# Mutations in a nanobody against the putative enoyl-CoA hydratase echA6

The target, putative enoyl-CoA hydratase echA6 from Actinomycetes: MARIALNRPSRLNAVIPQLVRELLEAIEQADRSGARVIVLSGRGRSFSSGYDLKHEVVGSPPDNERTERLSRIQALTTRLRNSPSCVIAQVHGYALGAGAELALAADFVVAAEDAVFGFPEVEAGLSVTGGVSAILPRLIGPARARRMMILGERVDGQQAYEMGLVSHVATAADLPAVVNALAETVRSRPVRAVEGAKRLLEEGTWTDLATALDAEVRFALRAQDSGEALAAQQRFDARSSGSQAEGA

The starting nanobody, numbered sequentially along its chain: QVQLVESGGGLVQPGGSLRLSCAASGFDLKLYVLGWFRQDPGKEREFVAALDVPRDETAYADSVKGRFTISRDNAKNTLYLQMNNPKPEDTAVYYCARALDFEGAPDPEDVAYWGQGTQVTVSS

Here is the predicted structure of the unmutated complex.
């Protein structure tokens, strides 16, 4: 298990270029270490308030620099969704703009009841990143996605859970325990089966049915070759057969 | 269709009290940072008080600390400014505001939506 905490608490963990680079490096290190689960969280009072709107409005760097900054933000989504780890976002306080985009790139989002999700980009004259224009309507439907993205409507963690924006909700006090229990459940599953399920879900989201059916055959064969099913069956057979006490 | 409608302004004596109200519609007040600004004729709007409703945290301009209190009623979707012990220099048009997103005391440039304003006059 790798724990990655956003550590700009005095700025509500605003998504600045340095934070993006450090986060990409941390995800890469977690992947290289063979982590089963990555838990994303924020230090201080919030997960992430997103862009620092005051600094984003002042000054425009050269086009190639702006493109590279945006590409790194986009790479966060790619890295998290393609990671062999199961990614859990632990969300308290604000998850706004790029902060919401980061949380929604995870496999699971566990939100405090009073957490706040939103996309203030359009109100600020900016545009969303992180693939959320495609991800958000798949989570909550196109009508609700337009209310959040175009109209800037926010939801709390309970509302987010009820509409399907997040997978889990907890009181602020129980939030770490719920995340740890979810992480332990994931870690109790066979590693290759979990990795395969994540890949199939991601590929299936972005492809046609015929391609998804072919991918399922590949991953089923990979799972059979991993030995995880055989090991599980052997444990069941040993327990179920009741050892033939051997008088020999 | 975000609207902020102020009320409760008027004439008040020095040392008295007045409560301004801001009825919010078109959004759920409890999910935002809200505040009060004021403006003298011919001057720019100045910050008075802010409430980060989700975090339940307040900020005040130094000139009003200890005298003014920002609060809300989530059920009525209404923001308040309790003005105790007002001074003649508190005379201004008071505006309810919804900030985009920030920590601390917002600048007028960080405000996404303004109310129409309510006049407060402290007699001298």
């Amino acid at each position: 298990m790798a724990r990655i905490a956003l550590n700009r608490p005095s700025r509500l963990n605003a998504v600045i270029p340095q934070l993006v680079r450090e986060l990409l490096e941390a995800i890469e290190q977690a992947d290289r270490s063979g982590a089963r689960v990555i838990v994303l969280s924020g230090r201080g009072r919030s997960f992430s308030s997103g862009y620092d709107l005051k600094h984003e409005v002042v000054g425009s760097p050269p086009d190639n620099e702006r493109t590279e900054r945006l590409s790194r933000i986009q790479a966060l989504t790619t890295r998290l969704r393609n990671s062999p780890s199961c990614v859990i976002a632990q969300v308290h306080g604000y998850a706004l703009g790029a902060g919401a985009e980061l949380a929604l790139a995870a496999d699971f989002v566990v939100a405090a009841e009073d957490a706040v999700f939103g996309f203030p980009e359009v109100e600020a004259g900016l545009s969303v990143t992180g693939g959320v224009s495609a991800i958000l309507p798949r989570l909550i439907g196109p009508a609700r996605a337009r209310r959040m993205m175009i109209l800037g409507e926010r939801v709390d963690g309970q509302q987010a859970y009820e509409m399907g924006l997040v997978s889990h909700v907890a009181t602020a006090a129980d939030l770490p325990a719920v995340v740890n229990a979810l992480a332990e459940t994931v870690r109790s599953r066979p590693v290759r089966a979990v990795e395969g399920a994540k890949r199939l879900l991601e590929e299936g989201t972005w492809t046609d049915l015929a391609t998804a059916l072919d991918a399922e055959v590949r991953f089923a064969l990979r799972a059979q070759d991993s030995g995880e099913a055989l090991a599980a069956q052997q444990r069941f057979d040993a327990r179920s057969s009741g050892s033939q006490a051997e008088g020999a | 269709q975000v609207q902020l409608v102020e009320s409760g302004g008027g004439l008040v004596q020095p040392g008295g009290s007045l409560r301004l109200s801001c009825a919010a519609s078109g959004f759920d007040l409890k999910l935002y940072v809200l505040g009060w600004f004021r403006q003298d004729p011919g001057k720019e709007r100045e910050f008075v008080a802010a409430l980060d409703v989700p975090r339940d945290e307040t900020a005040y301009a130094d000139s009003v600390k200890g005298r003014f209190t920002i609060s809300r009623d989530n059920a009525k979707n209404t923001l308040y400014l309790q003005m105790n012990n007002p001074k003649p220099e508190d005379t201004a048009v008071y505006y309810c505001a919804r900030a985009l997103d920030f920590e601390g005391a917002p600048d007028p440039e960080d405000v996404a939506y303004w109310g129409q304003g309510t006049q407060v006059t402290v007699s001298s």

Every structure and effect described here was computed rather than measured, with each outcome resting on a model's assessment of the predicted interface.

## Arg55 to Leu

Changing Arg55 to Leu in the binder's CDR2 greatly improved the modelled interface. The arginine had lain against target Tyr94 and Arg45, bringing like charges together. Leucine kept the Tyr94 contact and reached target Leu12, so the gain probably came from trading repulsion for hydrophobic packing. This mutant became the template, the design on which further mutations were made.

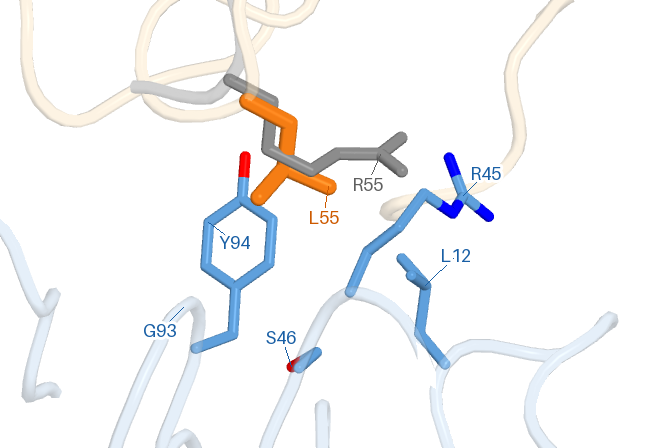
Arg55 to Leu, with the old side chain gray, the new one orange, and target residues including Leu12, Arg45 and Tyr94 blue. In every panel, a dashed line is a polar contact in that particular model; some don't hold up in repeat predictions, and the text doesn't count them.

## Leu55 to Ser

Leu55 to Ser was predicted to impair binding. Serine hydrogen-bonded to target Arg45 but gave up the packing against target Leu12 and Tyr94. A small polar group apparently could not replace that nonpolar surface, and Leu55 stayed.

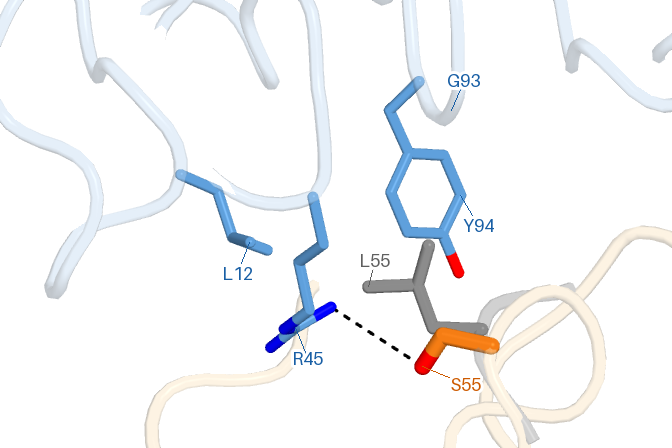
Leu55 to Ser beside target Leu12, Arg45 and Tyr94.

## Leu55 to Tyr, Glu57 to Tyr, Leu100 to Ser and Phe102 to Ser

These two CDR2 tyrosines and two CDR3 serines were strongly disfavored by the calculation. The mutant could not be placed reliably on the target. In the template, Glu57 formed a salt bridge with target Arg45, and Leu100 rested on target Glu123 and Ala124. Disrupting these may have mattered, but no single mutation could be blamed.

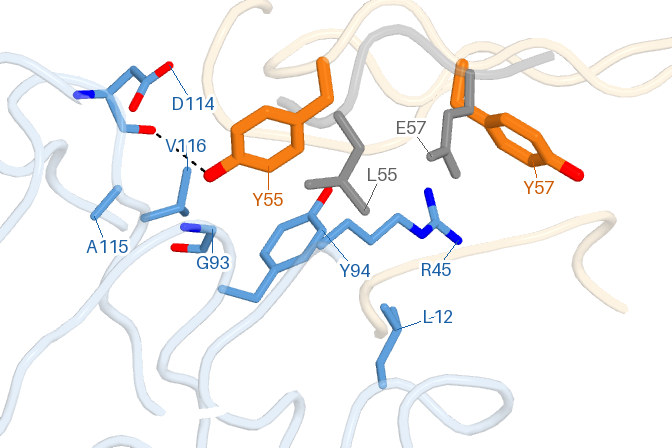
Leu55 to Tyr and Glu57 to Tyr, with target Leu12, Arg45, Tyr94 and Val116.

## Tyr32 to His

In CDR1, Tyr32 to His left predicted binding about the same and was not adopted. Histidine still lay against target Arg154 but lost tyrosine's hydrogen bond to the backbone of target Gly152, suggesting that this bond contributed little.

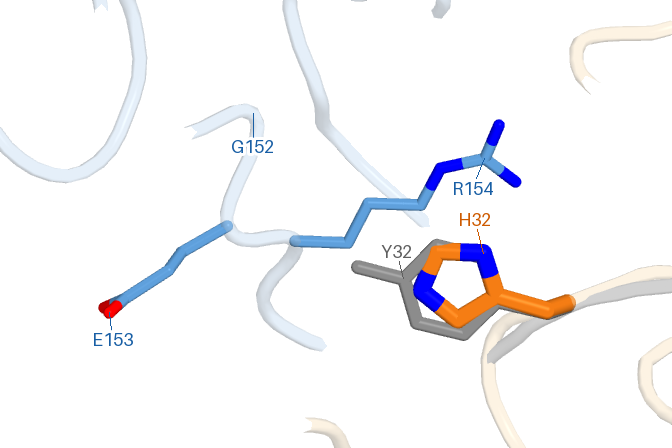
Tyr32 to His near target Gly152, Glu153 and Arg154.

## Leu31 to Tyr, Tyr32 to Arg and Glu57 to Trp

With these mutations in CDR1 and CDR2, the modelled interface deteriorated. Tyr31 added hydrogen bonds to target Asp156 and Gln159 but lost contact with target Val155. Arg32 paired with target Glu123, yet sat near the target's positive Arg154. The salt bridges from binder Glu57 to target Arg45 and from binder Lys30 to target Asp156 disappeared. These costs seemingly outweighed the new polar contacts.

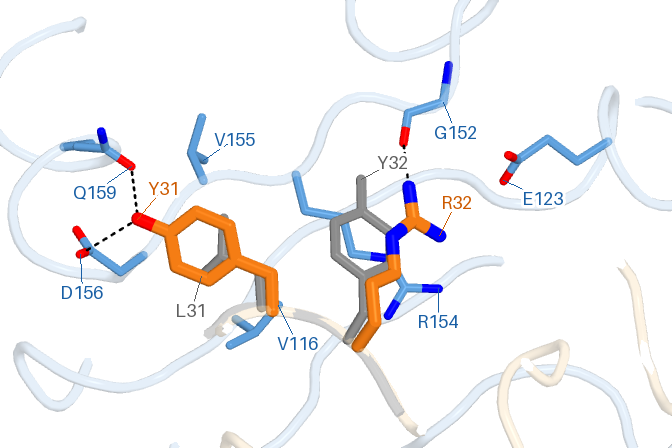
Leu31 to Tyr and Tyr32 to Arg among target Glu123, Arg154, Val155, Asp156 and Gln159.

## Leu100 to Trp

The calculation was essentially indifferent to Leu100 to Trp in CDR3. The larger ring kept the contacts with target Glu123 and Ala124 and extended to target Leu53, while binder Tyr113 gained a hydrogen bond to Glu123. The added contacts brought no evident advantage, and the template kept leucine.

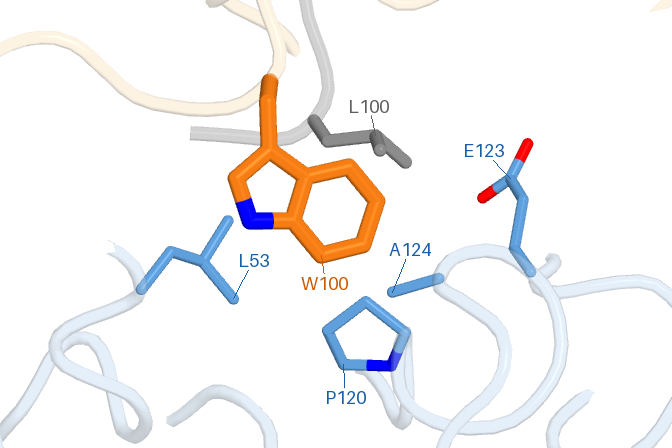
Leu100 to Trp with target Leu53, Pro120, Glu123 and Ala124.

## Leu31 to Ile

The CDR1 mutant Leu31 to Ile was predicted to bind far worse. Isoleucine still touched target Val116, Arg154 and Val155, but lost the contact with target Asp156 and the backbone hydrogen bond to Arg154. Binder Tyr32 and Leu100 also lost their contacts with target Gly152 and Ala124, respectively. Isoleucine branches closer to the backbone than leucine does, which may have shifted the loop despite their equal size.

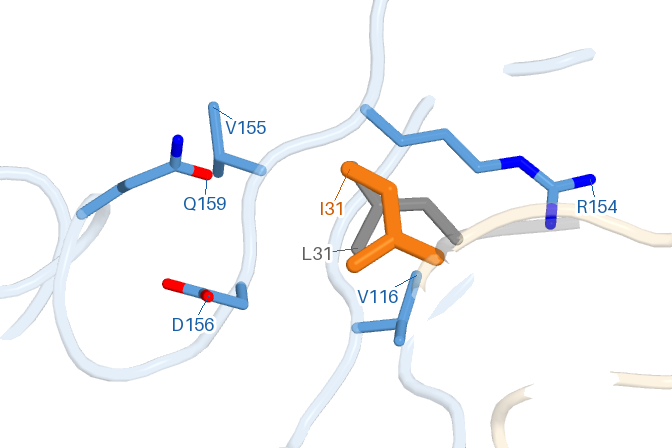
Leu31 to Ile against target Val116, Arg154, Val155 and Asp156.

## Leu55 to Ile, Leu100 to Ala, Glu103 to Ile and Tyr113 to Ser

This set was disfavored by the calculation. Ile55 preserved leucine's packing and added contacts with target Arg45, so the visible losses lay in CDR3. Ala100 no longer reached target Glu123 and Ala124, Ile103 could not make glutamate's salt bridges with target Arg11 and Lys54, and Ser113 gave up a marginal contact with Glu123. Lost packing and lost charge pairing could both have contributed.

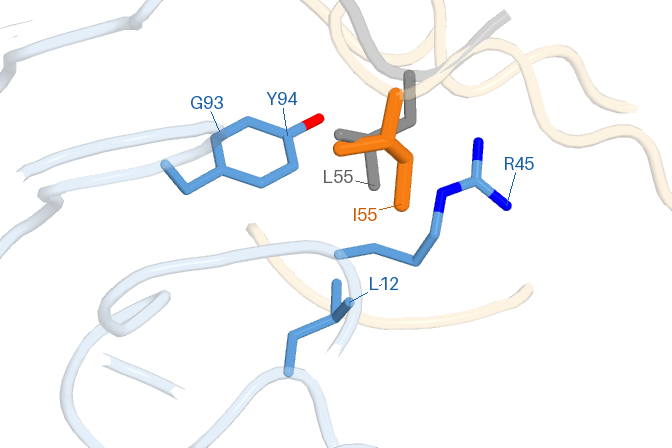
Leu55 to Ile beside target Leu12, Arg45 and Tyr94.

## Val53 to Trp, Phe102 to Leu and Glu103 to Pro

Together, these CDR2 and CDR3 mutations were predicted to impair binding. None of the new residues engaged the target consistently. Val53 had not done so either, and Phe102 had only grazed target Leu12. The clearest loss was Glu103's pairing with target Arg11 and Lys54, although altered loop shape was also possible.

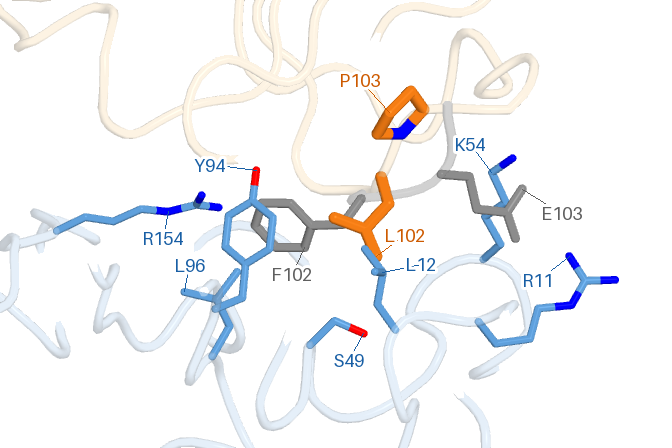
Phe102 to Leu and Glu103 to Pro, with target Arg11, Leu12 and Lys54.

## Tyr32 to His, Leu100 to Trp and Pro106 to Ala

The modelled interface improved with this combination, which became the template. His32 lay against target Arg154, and Trp100 covered target Leu53, Glu123 and Ala124. Hydrogen bonds appeared between binder Tyr113 and Glu123 and, through the backbone, between binder Leu55 and target Arg45.

The first two mutations had each been neutral alone, and CDR3 position 106 had no lasting target contact before or after, so the contacts did not fully explain the gain. Removing proline's constraint perhaps helped the loop settle, but that mutation was not tested alone.

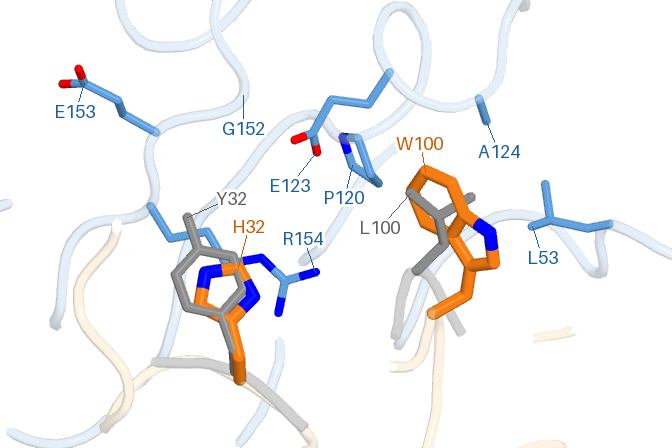
Leu100 to Trp and Tyr32 to His, with target Leu53, Glu123, Ala124 and Arg154.

## Asp52 to Val, Leu55 to Asn, Glu57 to Ile and Trp100 to Phe

This mutant was predicted to bind far worse than the new template, and no dependable complex emerged. In CDR2, valine could not reproduce Asp52's hydrogen bond to target Tyr94, isoleucine could not pair with target Arg45, and asparagine made a packing position polar. The smaller ring in CDR3 could not be judged separately.

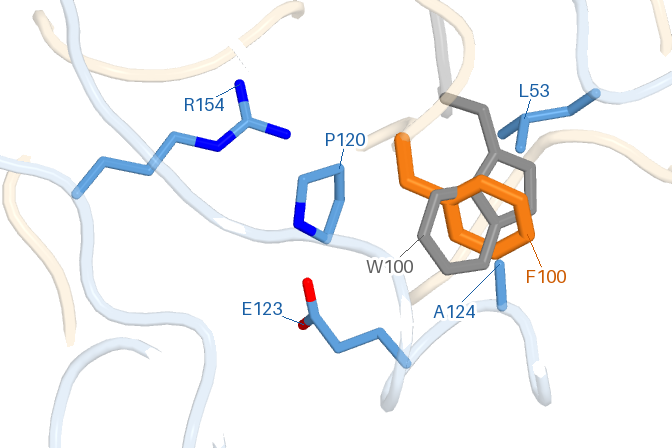
Trp100 to Phe near target Leu53, Glu123 and Ala124.

## Leu31 to Trp, Asp52 to Arg, Trp100 to Leu and Glu103 to Trp

The modelled interface deteriorated sharply under these mutations across all three CDRs, leaving the binder's position uncertain. Trp31 may have crowded leucine's site around target Val116 and Val155. Replacing Asp52 and Glu103 also removed acidic partners of target Tyr94 and Arg11, making the binder more positive against a surface rich in basic residues.

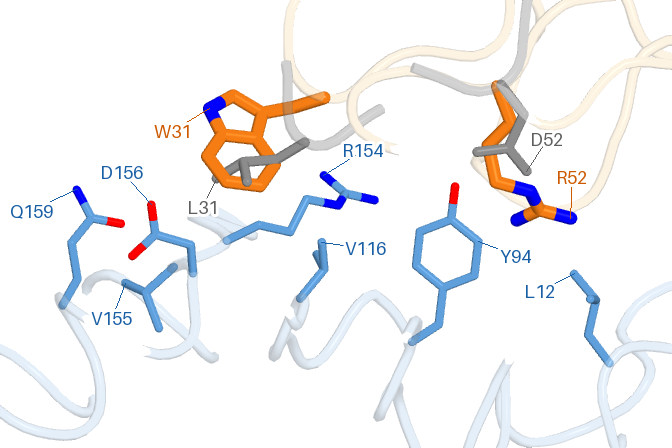
Leu31 to Trp and Asp52 to Arg, with target Tyr94, Val116, Arg154 and Val155.

## His32 to Tyr

Reverting His32 to Tyr made no appreciable difference to predicted binding, and the template kept histidine. The hydrogen bond to the backbone of target Gly152 returned, while binder Trp100 lost touch with target Leu53. Either ring could rest on target Arg154, so the earlier gain apparently did not require histidine.

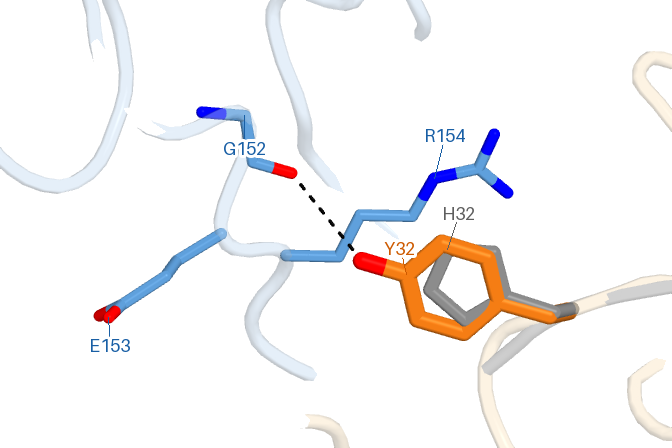
His32 to Tyr near target Gly152, Glu153 and Arg154.

## Asp52 to Tyr

On its own, Asp52 to Tyr in CDR2 was predicted to impair binding severely. Aspartate had both touched and hydrogen-bonded to target Tyr94, whereas the mutant yielded no trustworthy binding arrangement. The site probably suited a short acidic group, although added bulk and lost charge could not be told apart.

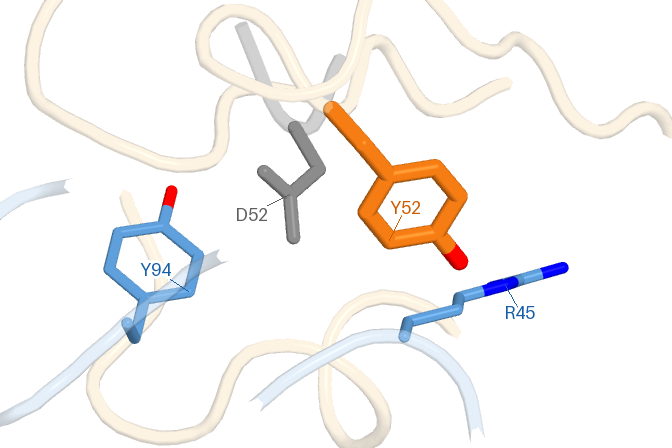
Asp52 to Tyr beside target Arg45 and Tyr94.

## Asp28 to Pro, Glu103 to Pro, Ala106 to Pro and Glu109 to Asp

The calculation disfavored these CDR1 and CDR3 mutations. Pro103 exchanged a salt bridge with target Arg11 for packing against target Leu12, and binder Leu55 lost its hold on target Arg45. Binder positions 28, 106 and 109 made no persistent target contacts in either form, so any effect from them was presumably indirect, perhaps through loop shape.

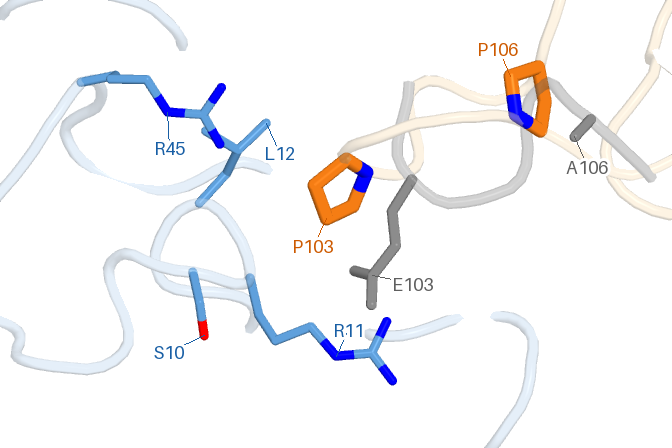
Glu103 to Pro and Ala106 to Pro, with target Arg11, Leu12 and Arg45.

## Pro54 to Lys, Glu57 to Tyr and Trp100 to Asn

Predicted binding was far worse for this mutant, which could not be positioned with confidence. In CDR2, Pro54 had fitted against target Tyr94 and Val116, and Glu57 had paired with target Arg45. Adding a positive charge while removing a negative one plausibly suited that patch poorly, and Asn100 lacked tryptophan's broad packing surface in CDR3.

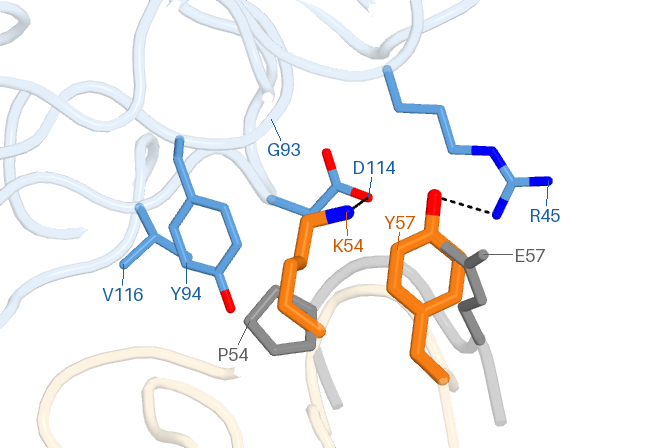
Pro54 to Lys and Glu57 to Tyr near target Arg45, Tyr94 and Val116.

## Lys30 to Arg, Glu103 to Pro, Gly104 to Asp and Asp110 to Asn

This mutant was predicted to bind better and became the template. In CDR1, Arg30 preserved the salt bridge with target Asp156. In CDR3, Pro103 lay against target Arg11 and Leu12, while Asp104 formed salt bridges with target Arg11 and Lys54 where glycine had made no stable contact. Position 110 had no consistent partner before or after.

Every earlier mutant that replaced Glu103 had been disfavored, including both with proline. Here the neighboring aspartate probably took over its electrostatic role, though no mutant isolated that contribution.

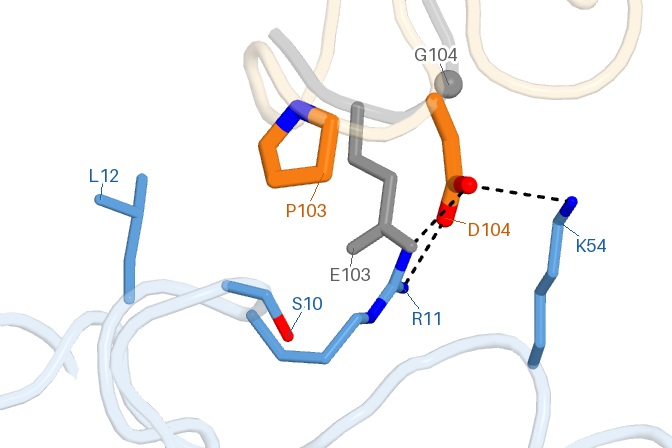
Glu103 to Pro and Gly104 to Asp, with target Arg11, Leu12 and Lys54.

## The resulting design and what the predictions favor

The best design overall carried Lys30 to Arg, Tyr32 to His, Arg55 to Leu, Leu100 to Trp, Glu103 to Pro, Gly104 to Asp, Pro106 to Ala and Asp110 to Asn. It was predicted to bind far better than the starting nanobody, with a confidently modelled interface.

Its sequence: QVQLVESGGGLVQPGGSLRLSCAASGFDLRLHVLGWFRQDPGKEREFVAALDVPLDETAYADSVKGRFTISRDNAKNTLYLQMNNPKPEDTAVYYCARAWDFPDAADPENVAYWGQGTQVTVSS

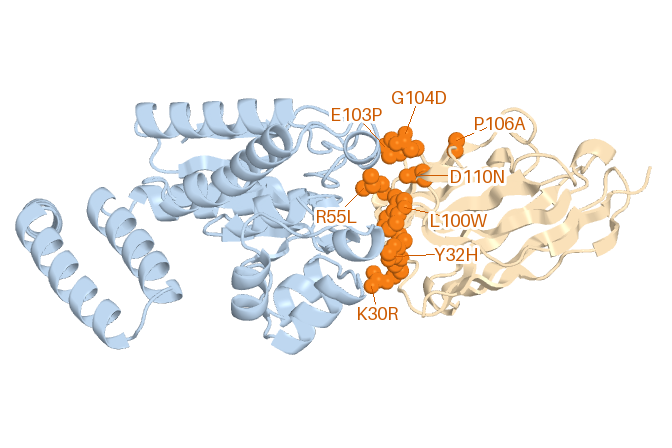
The final complex, with the target pale blue, the binder pale orange and side chains that differ from the start as orange spheres.

In CDR1, the predictions favor leucine at 31, packed against target Val116 and Arg154 to Asp156, with its backbone hydrogen bond intact. Beside it, either Lys or Arg at 30 can pair with target Asp156, and either His or Tyr at 32 can rest on target Arg154.

In CDR2, they favor Asp52, Pro54 and a hydrophobic Leu55 around target Tyr94, with Glu57 facing target Arg45. Single mutations support the choices at 52 and 55, whereas 54 and 57 were changed only in combinations.

In CDR3, they favor a large hydrophobic residue at 100, Leu or Trp, against target Glu123 and Ala124, and an acid at 103 or 104 facing target Arg11 and Lys54. Binder Arg98 and Tyr113 also engage target Glu123 in the final model, and binder Asp107 pairs with target Lys54, though none was tested alone.

The predictions argue against Ile at 31, Tyr at 52, and Arg or Ser at 55. Less directly, they warn against removing the binder's acidic partners for target Arg11, Arg45 and Lys54 without supplying a replacement nearby.